User: How can a binder cover a greasy patch while also satisfying the arginines and lysines around it? That is the problem posed by this site on a putative small GTP-binding protein from Parabasalia.

Target: MQVEDPGHLRIVLVGDSSVGKTSLLNQLVLHNFNKTEPSTVGANYQLYSYEENDRKIEMQIWDTAGQERFRSLGPIYFRKAAGVVAVFDLTSKNSFVNLQSWIDSFTDVAGTETIIAVAANKCDLPNQEITFSVAEQWAKAHGYIIHPTSALSGEGVQELFKHVASELANSKWAKKQNQIQSRELDNSEVGRPSGCSC

Starting minibinder: PPPPATPEQAAEFRRRSRETRERLRAIGFTPEVARAAERIPELAEAFRLIRLAYRYAEEYPDEAARYLALVELGLRDILRDYRARQ

This is the structural model for those sequences.
């Protein structure tokens, strides 16, 4: 069956293969954050609903972890994304050095009006090769959202995604979400003759 | 260079090729769009990339399953934009 597009705003996880992208998304699910989504079983994304001050944001969060060989495919699936969560590992300075390249690959395709967030993952582990303070100063200089996270303990995961959703709710993306959903309804209402035998 | 395919491997390749074409057709890759892609660089690149994704799926089926849906969704978006410009 084809992938159904529920009209949710697309968020894509990026970052080096070993930084814990998949585990981060799994931790979000384990806290029963998106229990209402029936189609996420076996899918490469999770649904997330957020409401603040009667503004509802619905996101589909796509995992690209462990798929570095597919990196060249970004031009296909970054185009319509509302934001990116770039994940690095505080115990791996190299994963931090690579972050700007991941973000640039995204913004080159999706544009600069998207929400850009950074997960400083594995904040619970010792032997950090880069401090959160250094990463935070870098993120602030670029205007990026940043949170320390642990995919093992769940620390910071909810805060990160709530922050992303709040930014979307207070941006032009909230209006774009309504337009996307209206266009999907209009397309489904375009009549097609039943019983076409081609 | 890889060794020549066995008859069983060749049959499996043809079956997967048919499945790939069916998937592409279902998301809007009709023969008409395929011909247009030869003359429209944006479409040509998109179809080159999705064929690459399907080739990776043959080689790394478990890993590719997590990304194929997103790639196919992206192609649908590109085709929708193309049709809007007609």
């Amino acid at each position: 069956m084809q992938v159904e597009d529920p009209g949710h705003l697309r968020i894509v996880l990026v970052g080096d293969s070993s930084v814990g992208k998949t585990s981060l998304l799994n931790q979000l699910v384990l806290h029963n954050f998106n229990k209402t989504e029936p189609s996420t079983v076996g899918a490469n994304y999770q649904l997330y609903s957020y409401e603040e001050n009667d503004r509802k944001i619905e996101m589909q969060i796509w995992d690209t972890a462990g798929q570095e060989r597919f990196r060249s495919l970004g031009p296909i699936y970054f185009r319509k994304a509302a934001g990116v969560v770039a994940v690095f590992d505080l115990t791996s300075k190299n994963s931090f050095v690579n972050l700007q390249s991941w973000i640039d690959s995204f913004t080159d395709v999706a544009g600069t009006e998207t929400i850009i967030a950074v997960a400083a993952n594995k904040c619970d582990l010792p032997n950090q090769e880069i401090t959160f303070s250094v990463a935070e100063q870098w993120a602030k200089a670029h205007g990026y959202i940043i949170h320390p996270t642990s995919a093992l303990s769940g620390e910071g995961v909810q805060e990160l995604f709530k922050h992303v959703a709040s930014e979307l709710a207070n941006s032009k993306w909230a209006k774009k979400q309504n337009q996307i959903q209206s266009r999907e309804l209009d397309n489904s209402e375009v009549g097609r003759p039943s019983g076409c035998s081609c | 260079p890889p060794p020549p395919a066995t008859p069983e491997q060749a049959a499996e390749f043809r079956r997967r090729s048919r499945e790939t074409r069916e998937r592409l057709r279902a998301i809007g890759f009709t023969p008409e769009v395929a011909r247009a892609a030869e003359r429209i660089p944006e479409l040509a690149e998109a179809f080159r990339l999705i064929r690459l994704a399907y080739r990776y799926a043959e080689e790394y089926p478990d890993e590719a399953a997590r990304y194929l849906a997103l790639v196919e969704l992206g192609l649908r978006d590109i085709l929708r934009d193309y049709r809007a410009r007609q």

Expert: It has to fit nonpolar side chains closely while leaving charges either paired or in water. Every structure and outcome here is computed, not measured in an assay.

User: Binder Tyr60 rests on target Arg69, Glu63 grazes target Gln67 and Phe70, and Tyr67 lies against that phenylalanine. True or false: Tyr60His + Glu63Tyr + Tyr67Ile weakens predicted binding.

Expert: True, greatly. No reliable bound arrangement emerges, so contacts cannot identify a culprit. The starting design remains the incumbent, the best so far, on which each variant is built.

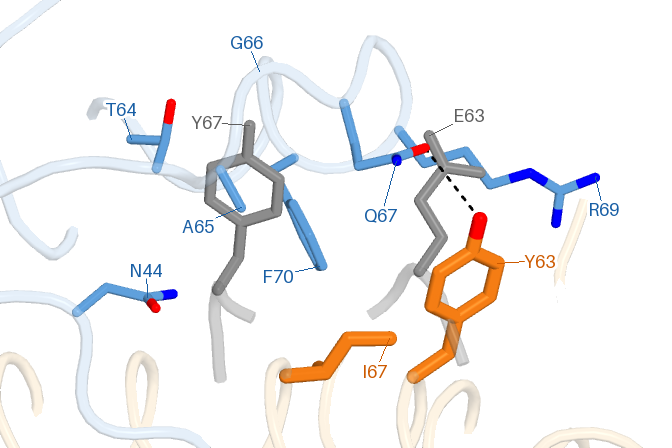
Tyr67Ile and Glu63Tyr near target Gln67, Arg69 and Phe70, with old side chains gray, new ones orange and target residues blue. Throughout, dashed lines are the polar contacts of just the one model drawn; only those that persist from model to model count as bonds in the text.

User: Binder Arg80, in helix 4, has no steady partner. Does Arg80Glu favour binding or disfavour it?

Expert: Disfavours it, in the prediction. Glutamate forms a salt bridge with target Lys80, but contacts with target Trp62, Leu73 and Ile76 are lost elsewhere. In this background, that cost may outweigh the charge pairing.

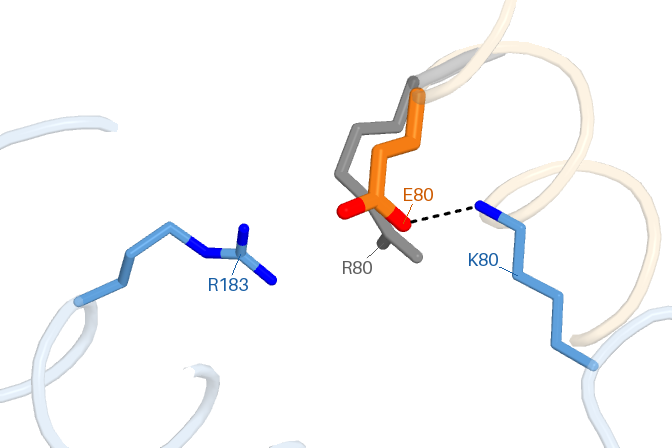
Arg80Glu beside target Lys80 and Arg183.

User: Predict the consequence of Glu63Tyr alone, replacing the helix 4 glutamate that skims target Gln67 and Phe70.

Expert: Probably stronger engagement, making this the incumbent. The tyrosine settles against target Ala65 and Phe70, where a ring plausibly suits the nonpolar surface better than a carboxylate.

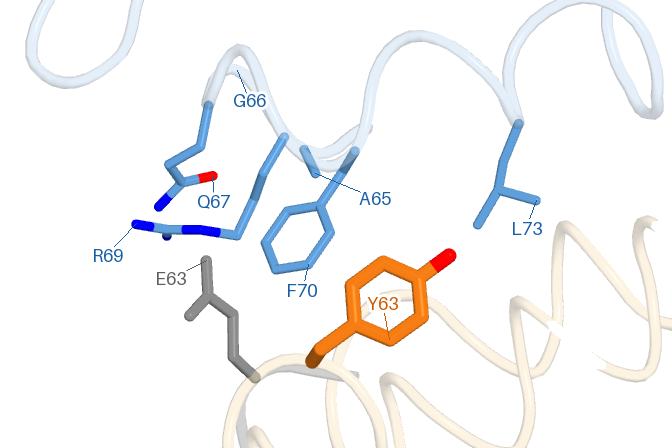
Glu63Tyr with target Ala65, Gln67 and Phe70.

User: Binder Leu49, in helix 3, sits against target Leu73 and Ile76. How does Leu49Glu look for binding?

Expert: Very poor; predicted binding deteriorates sharply, with no dependable pose. Burying a charge against those hydrocarbon side chains is probably too costly.

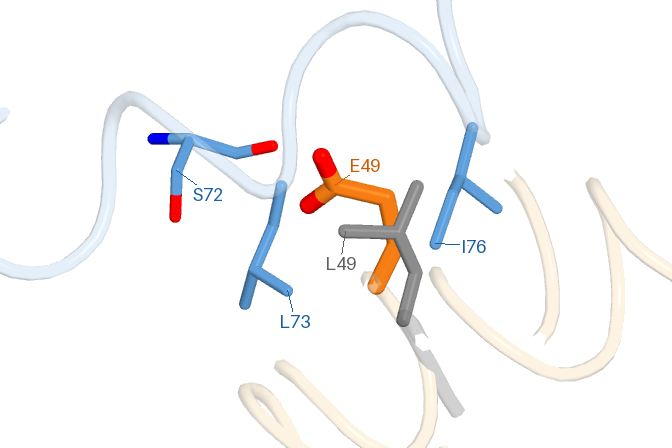
Leu49Glu with target Ser72, Leu73 and Ile76.

User: True or false: Leu49Tyr, at that same contact, weakens binding.

Expert: True, it is predicted to weaken. Tyrosine still reaches target Leu73 and Ile76, but helix 4 contacts rearrange, and binder Val71 leaves target Tyr77. The ring may be too bulky here.

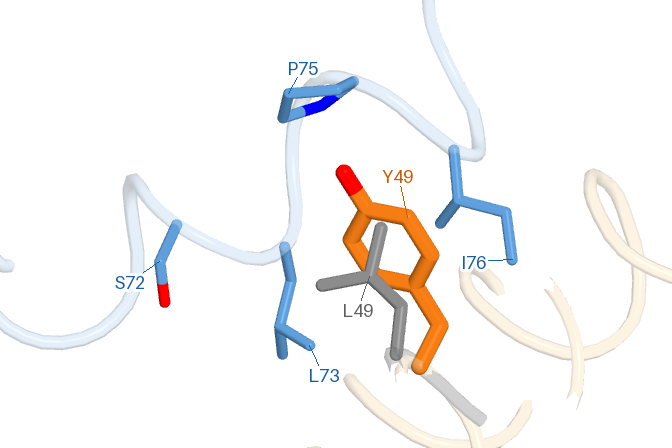
Leu49Tyr with target Leu73, Pro75 and Ile76.

User: Binder Ala53 touches target Leu73, binder Arg66 hydrogen-bonds to target Thr22, and binder Leu73 meets target Arg10 and Trp62. Does Ala53Glu + Arg66Ile + Leu73Ala favour binding or disfavour it?

Expert: Strongly disfavours it, as modelled. The binder shifts, with Glu53 pairing with target Arg69, Ile66 meeting target Asn44 and Phe70, and Ala73 keeping only target Trp62. Lost packing may outweigh the new salt bridge, though no substitution is isolated.

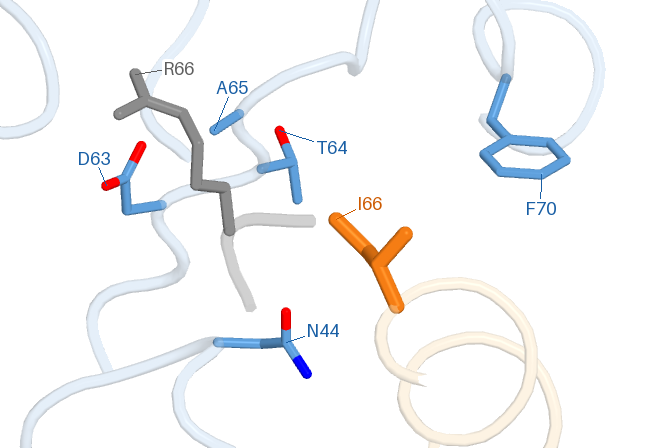
Arg66Ile near target Asn44 and Phe70, with the old binder laid onto the new pose.

User: Binder loop residue Tyr60 hydrogen-bonds to target Arg69 and touches target Phe70. Binder Leu73 meets target Arg10 and Trp62, while Arg80 brushes target Glu184. Predict the consequence of Tyr60His + Leu73Met + Arg80Glu.

Expert: Probably much weaker engagement. In a shifted pose, methionine keeps leucine's partners, but histidine hardly reaches target Arg69 and glutamate only grazes target Lys80. Losing the tyrosine's contacts is one plausible cause.

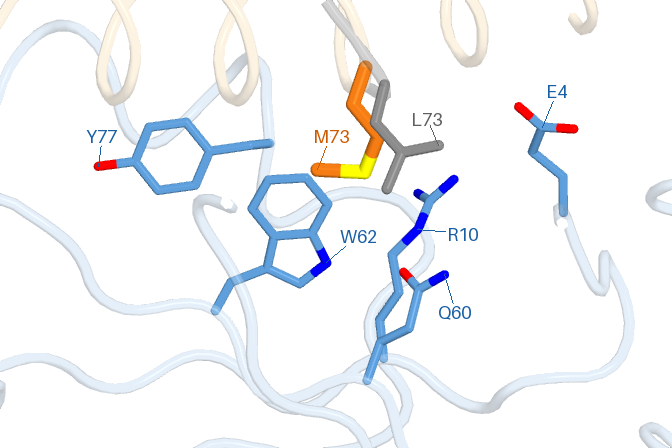
Leu73Met with target Arg10 and Trp62.

User: Binder Tyr63 covers target Ala65 and Phe70, Arg80 brushes target Glu184, and Asp81 pairs with target Arg79 and Lys80. How does Tyr63Met + Arg80Val + Asp81Lys look?

Expert: Very poor; computed binding falls steeply, and no convincing complex forms. Removing the ring and pointing lysine at positive charges could both contribute.

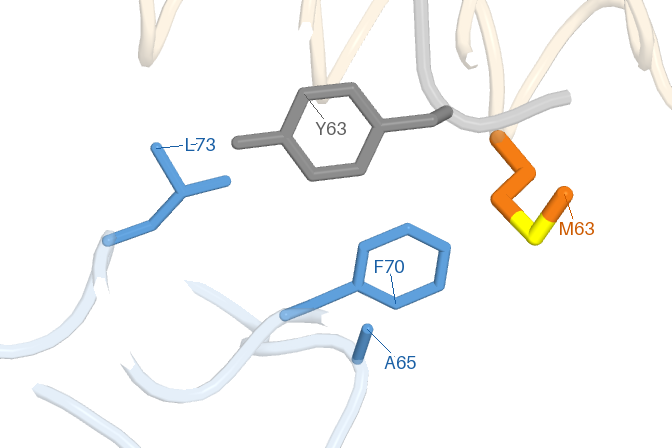
Tyr63Met with target Ala65, Phe70 and Leu73.

User: Binder Leu52, in helix 3, skims target Ser72 and Leu73. True or false: Leu52Ile weakens binding.

Expert: False; predicted binding barely shifts, and the incumbent stays. Isoleucine contacts target Leu73 more fully, but such similar side chains seem interchangeable here.

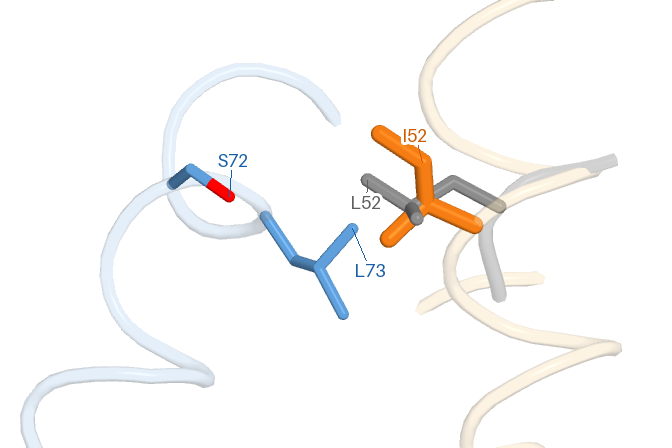
Leu52Ile beside target Ser72 and Leu73.

User: Does Tyr63Val, replacing the ring on target Ala65 and Phe70, favour binding or disfavour it?

Expert: Heavily disfavours it, by prediction. Valine keeps target Phe70 but loses Ala65. Being nonpolar is apparently insufficient without tyrosine's reach and broad face.

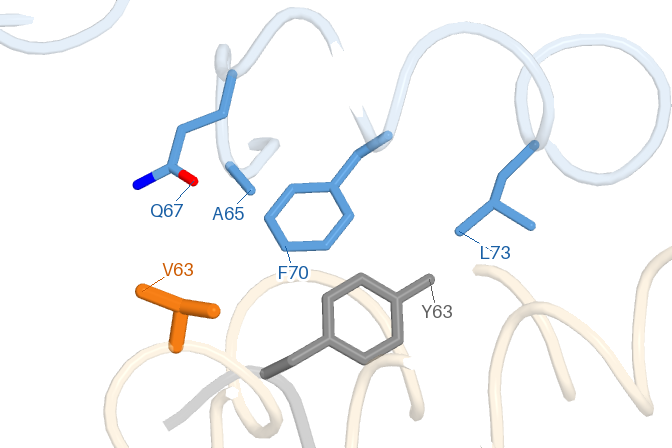
Tyr63Val with target Ala65 and Phe70.

User: Binder Ala46 has no steady partner, Ala65 grazes target Gly42 and Asn44, and Arg80 brushes target Glu184. Predict the consequence of Ala46Gln + Ala65Pro + Arg80Glu.

Expert: Probably stronger engagement, and all three join Tyr63 in the incumbent. The binder repositions, with Gln46 against target Arg79, Pro65 skimming target Val41 and Gly42, and Glu80 salt-bridged to target Lys80. Arg80Glu hurts alone in the starting design, so its value may depend on its surroundings; credit belongs to the combination.

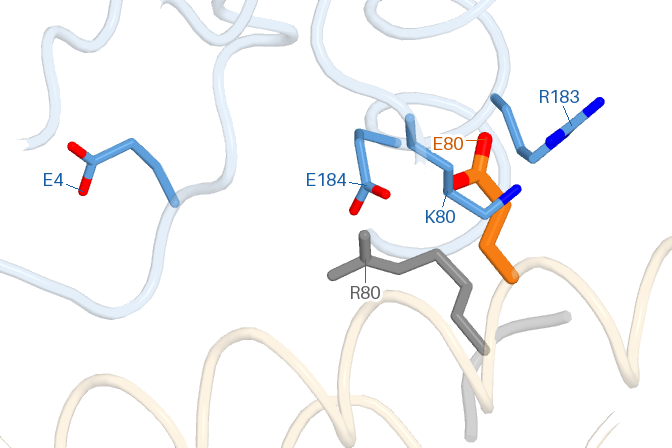
Arg80Glu with target Lys80, Arg183 and Glu184.

User: Binder Leu70 contacts target Leu73 and Tyr77, Asp77 pairs with target Arg10, and Asp81 with target Arg79 and Lys80. How does Leu70His + Asp77Arg + Asp81Asn look?

Expert: Very poor; expected binding drops steeply, leaving no trustworthy pose. The variant puts a polar ring on a greasy surface, reverses one paired charge and neutralises another, any of which could matter.

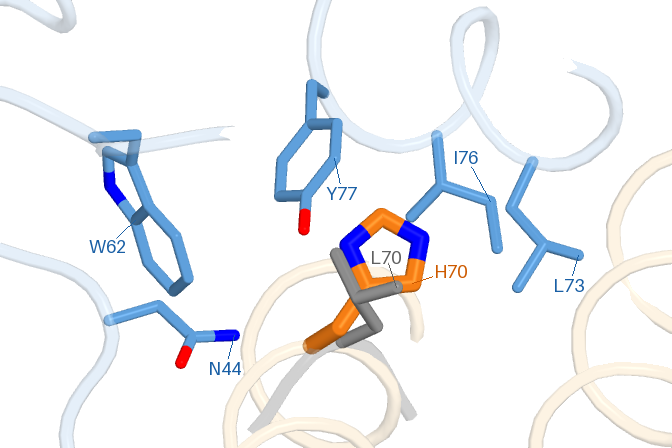
Leu70His near target Leu73, Ile76 and Tyr77, with the variant laid onto the earlier design's pose.

User: Binder Arg16, in helix 1, makes no lasting target contact. True or false: Arg16Gln weakens binding.

Expert: False; modelled binding hardly moves. Glutamine finds no partner either, which probably explains why. The incumbent stands.

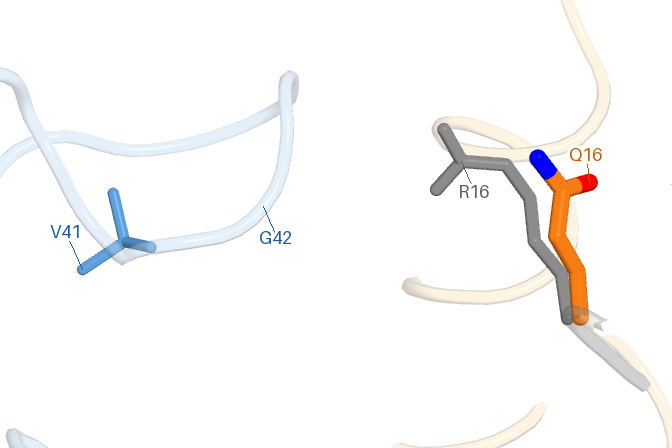
Arg16Gln with target Val41 and Gly42.

User: Binder Tyr67, in helix 4, lies against target Phe70 and Leu73. Does Tyr67Leu favour binding or disfavour it?

Expert: Favours it, in the prediction, giving a new incumbent. Leucine keeps only target Phe70, but as the pose adjusts, binder Gln46 hydrogen-bonds to target Arg79 and binder Tyr60 regains target Phe70. A smaller side chain may let the rest seat better.

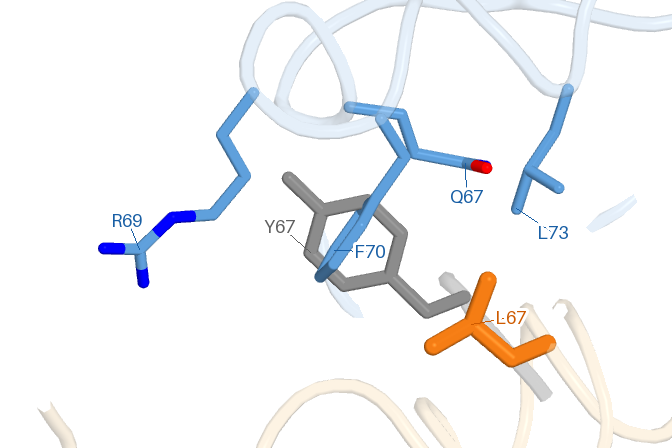
Tyr67Leu with target Arg69, Phe70 and Leu73.

User: Binder Arg21, Ile50 and Arg51 lightly touch target Cys196, Ile76 and Cys198, respectively. Predict the consequence of Arg21His + Ile50Gln + Arg51Tyr.

Expert: Probably no change in engagement, so none is kept. The pose moves, Gln50 still grazes target Ile76, and the other two lack steady partners. These positions appear peripheral.

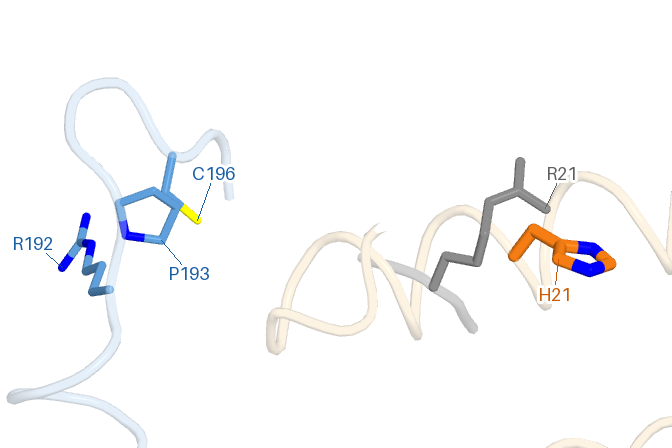
Arg21His with target Arg192, Pro193 and Cys196.

User: Binder Ala53 meets target Leu73, Ala69 meets target Asn44, and Glu80 pairs with target Lys80. How does Ala53Met + Ala69Leu + Glu80Thr look?

Expert: Very poor; predicted binding deteriorates greatly. Methionine adds target Ile76 and leucine adds target Met1, but the salt bridge disappears and binder Leu70 leaves target Leu73 and Ile76. The extra bulk may lever the helices out of place, though the lost charge could also matter.

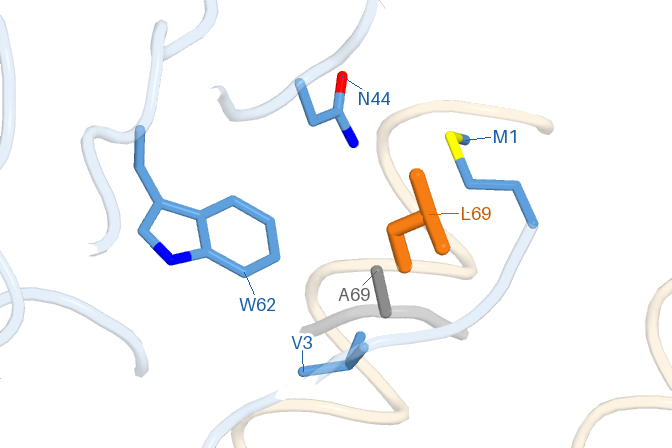
Ala69Leu with target Met1, Asn44 and Trp62.

User: True or false: Arg21Leu, replacing the helix 1 arginine that brushes target Cys196, weakens binding.

Expert: False; computed binding stays about level, and the incumbent remains. The pose shifts and leucine has no steady partner, suggesting that the original contact contributes little.

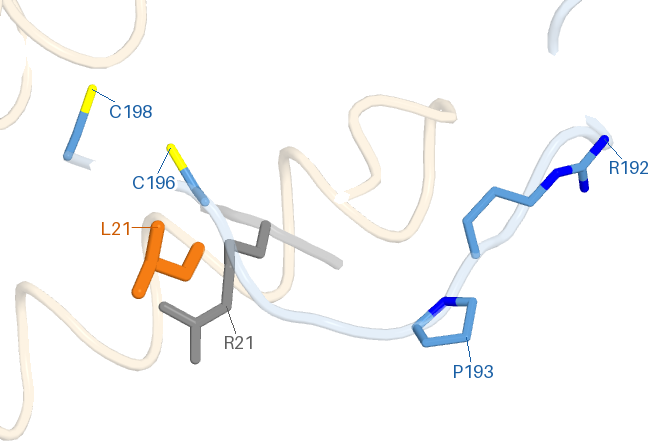
Arg21Leu with target Pro193, Cys196 and Cys198.

User: Which design comes out best, and what does this target want?

Expert: The best carries Ala46Gln + Glu63Tyr + Ala65Pro + Tyr67Leu + Arg80Glu. It is predicted to bind far better than the start, with a confidently modelled interface.

Final sequence: PPPPATPEQAAEFRRRSRETRERLRAIGFTPEVARAAERIPELAEQFRLIRLAYRYAEEYPDYAPRLLALVELGLRDILEDYRARQ

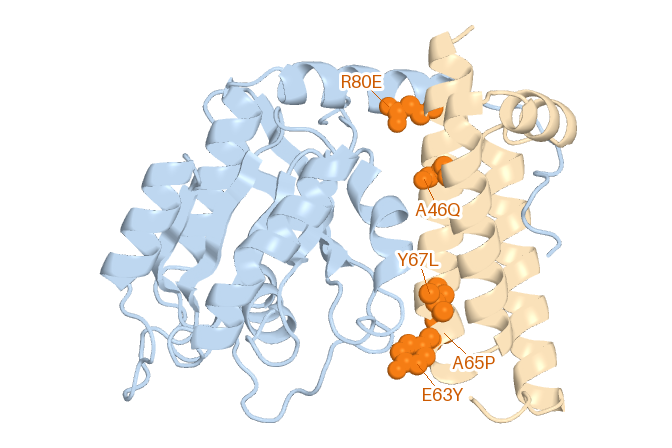
The whole final complex, with the target pale blue, the binder pale orange and side chains that differ from the start as orange spheres.

The predictions favour a closely fitted nonpolar centre on binder helices 3 and 4. Binder Leu49, Leu52, Ala53 and Leu70 cover target Leu73, Pro75, Ile76 and Tyr77, while binder Leu73 meets target Arg10 and Trp62. Binder Tyr56, Tyr60, Tyr63 and Leu67 surround target Phe70. Single substitutions give the clearest preferences: leucine at 49, tyrosine at 63, and leucine over tyrosine at 67.

At the rim, they favour binder Asp77, Glu80 and Asp81 facing target Arg10, Lys80 and Arg79, with binder Gln46 also hydrogen-bonding to that last arginine, although this support comes from combined substitutions. They argue against charge or a bulky ring at binder position 49 and a short side chain at 63. Less certainly, they discourage enlarging binder Ala53 and Ala69 or putting positive charges opposite the basic rim. A new salt bridge seems worthwhile only when the nonpolar centre stays well seated.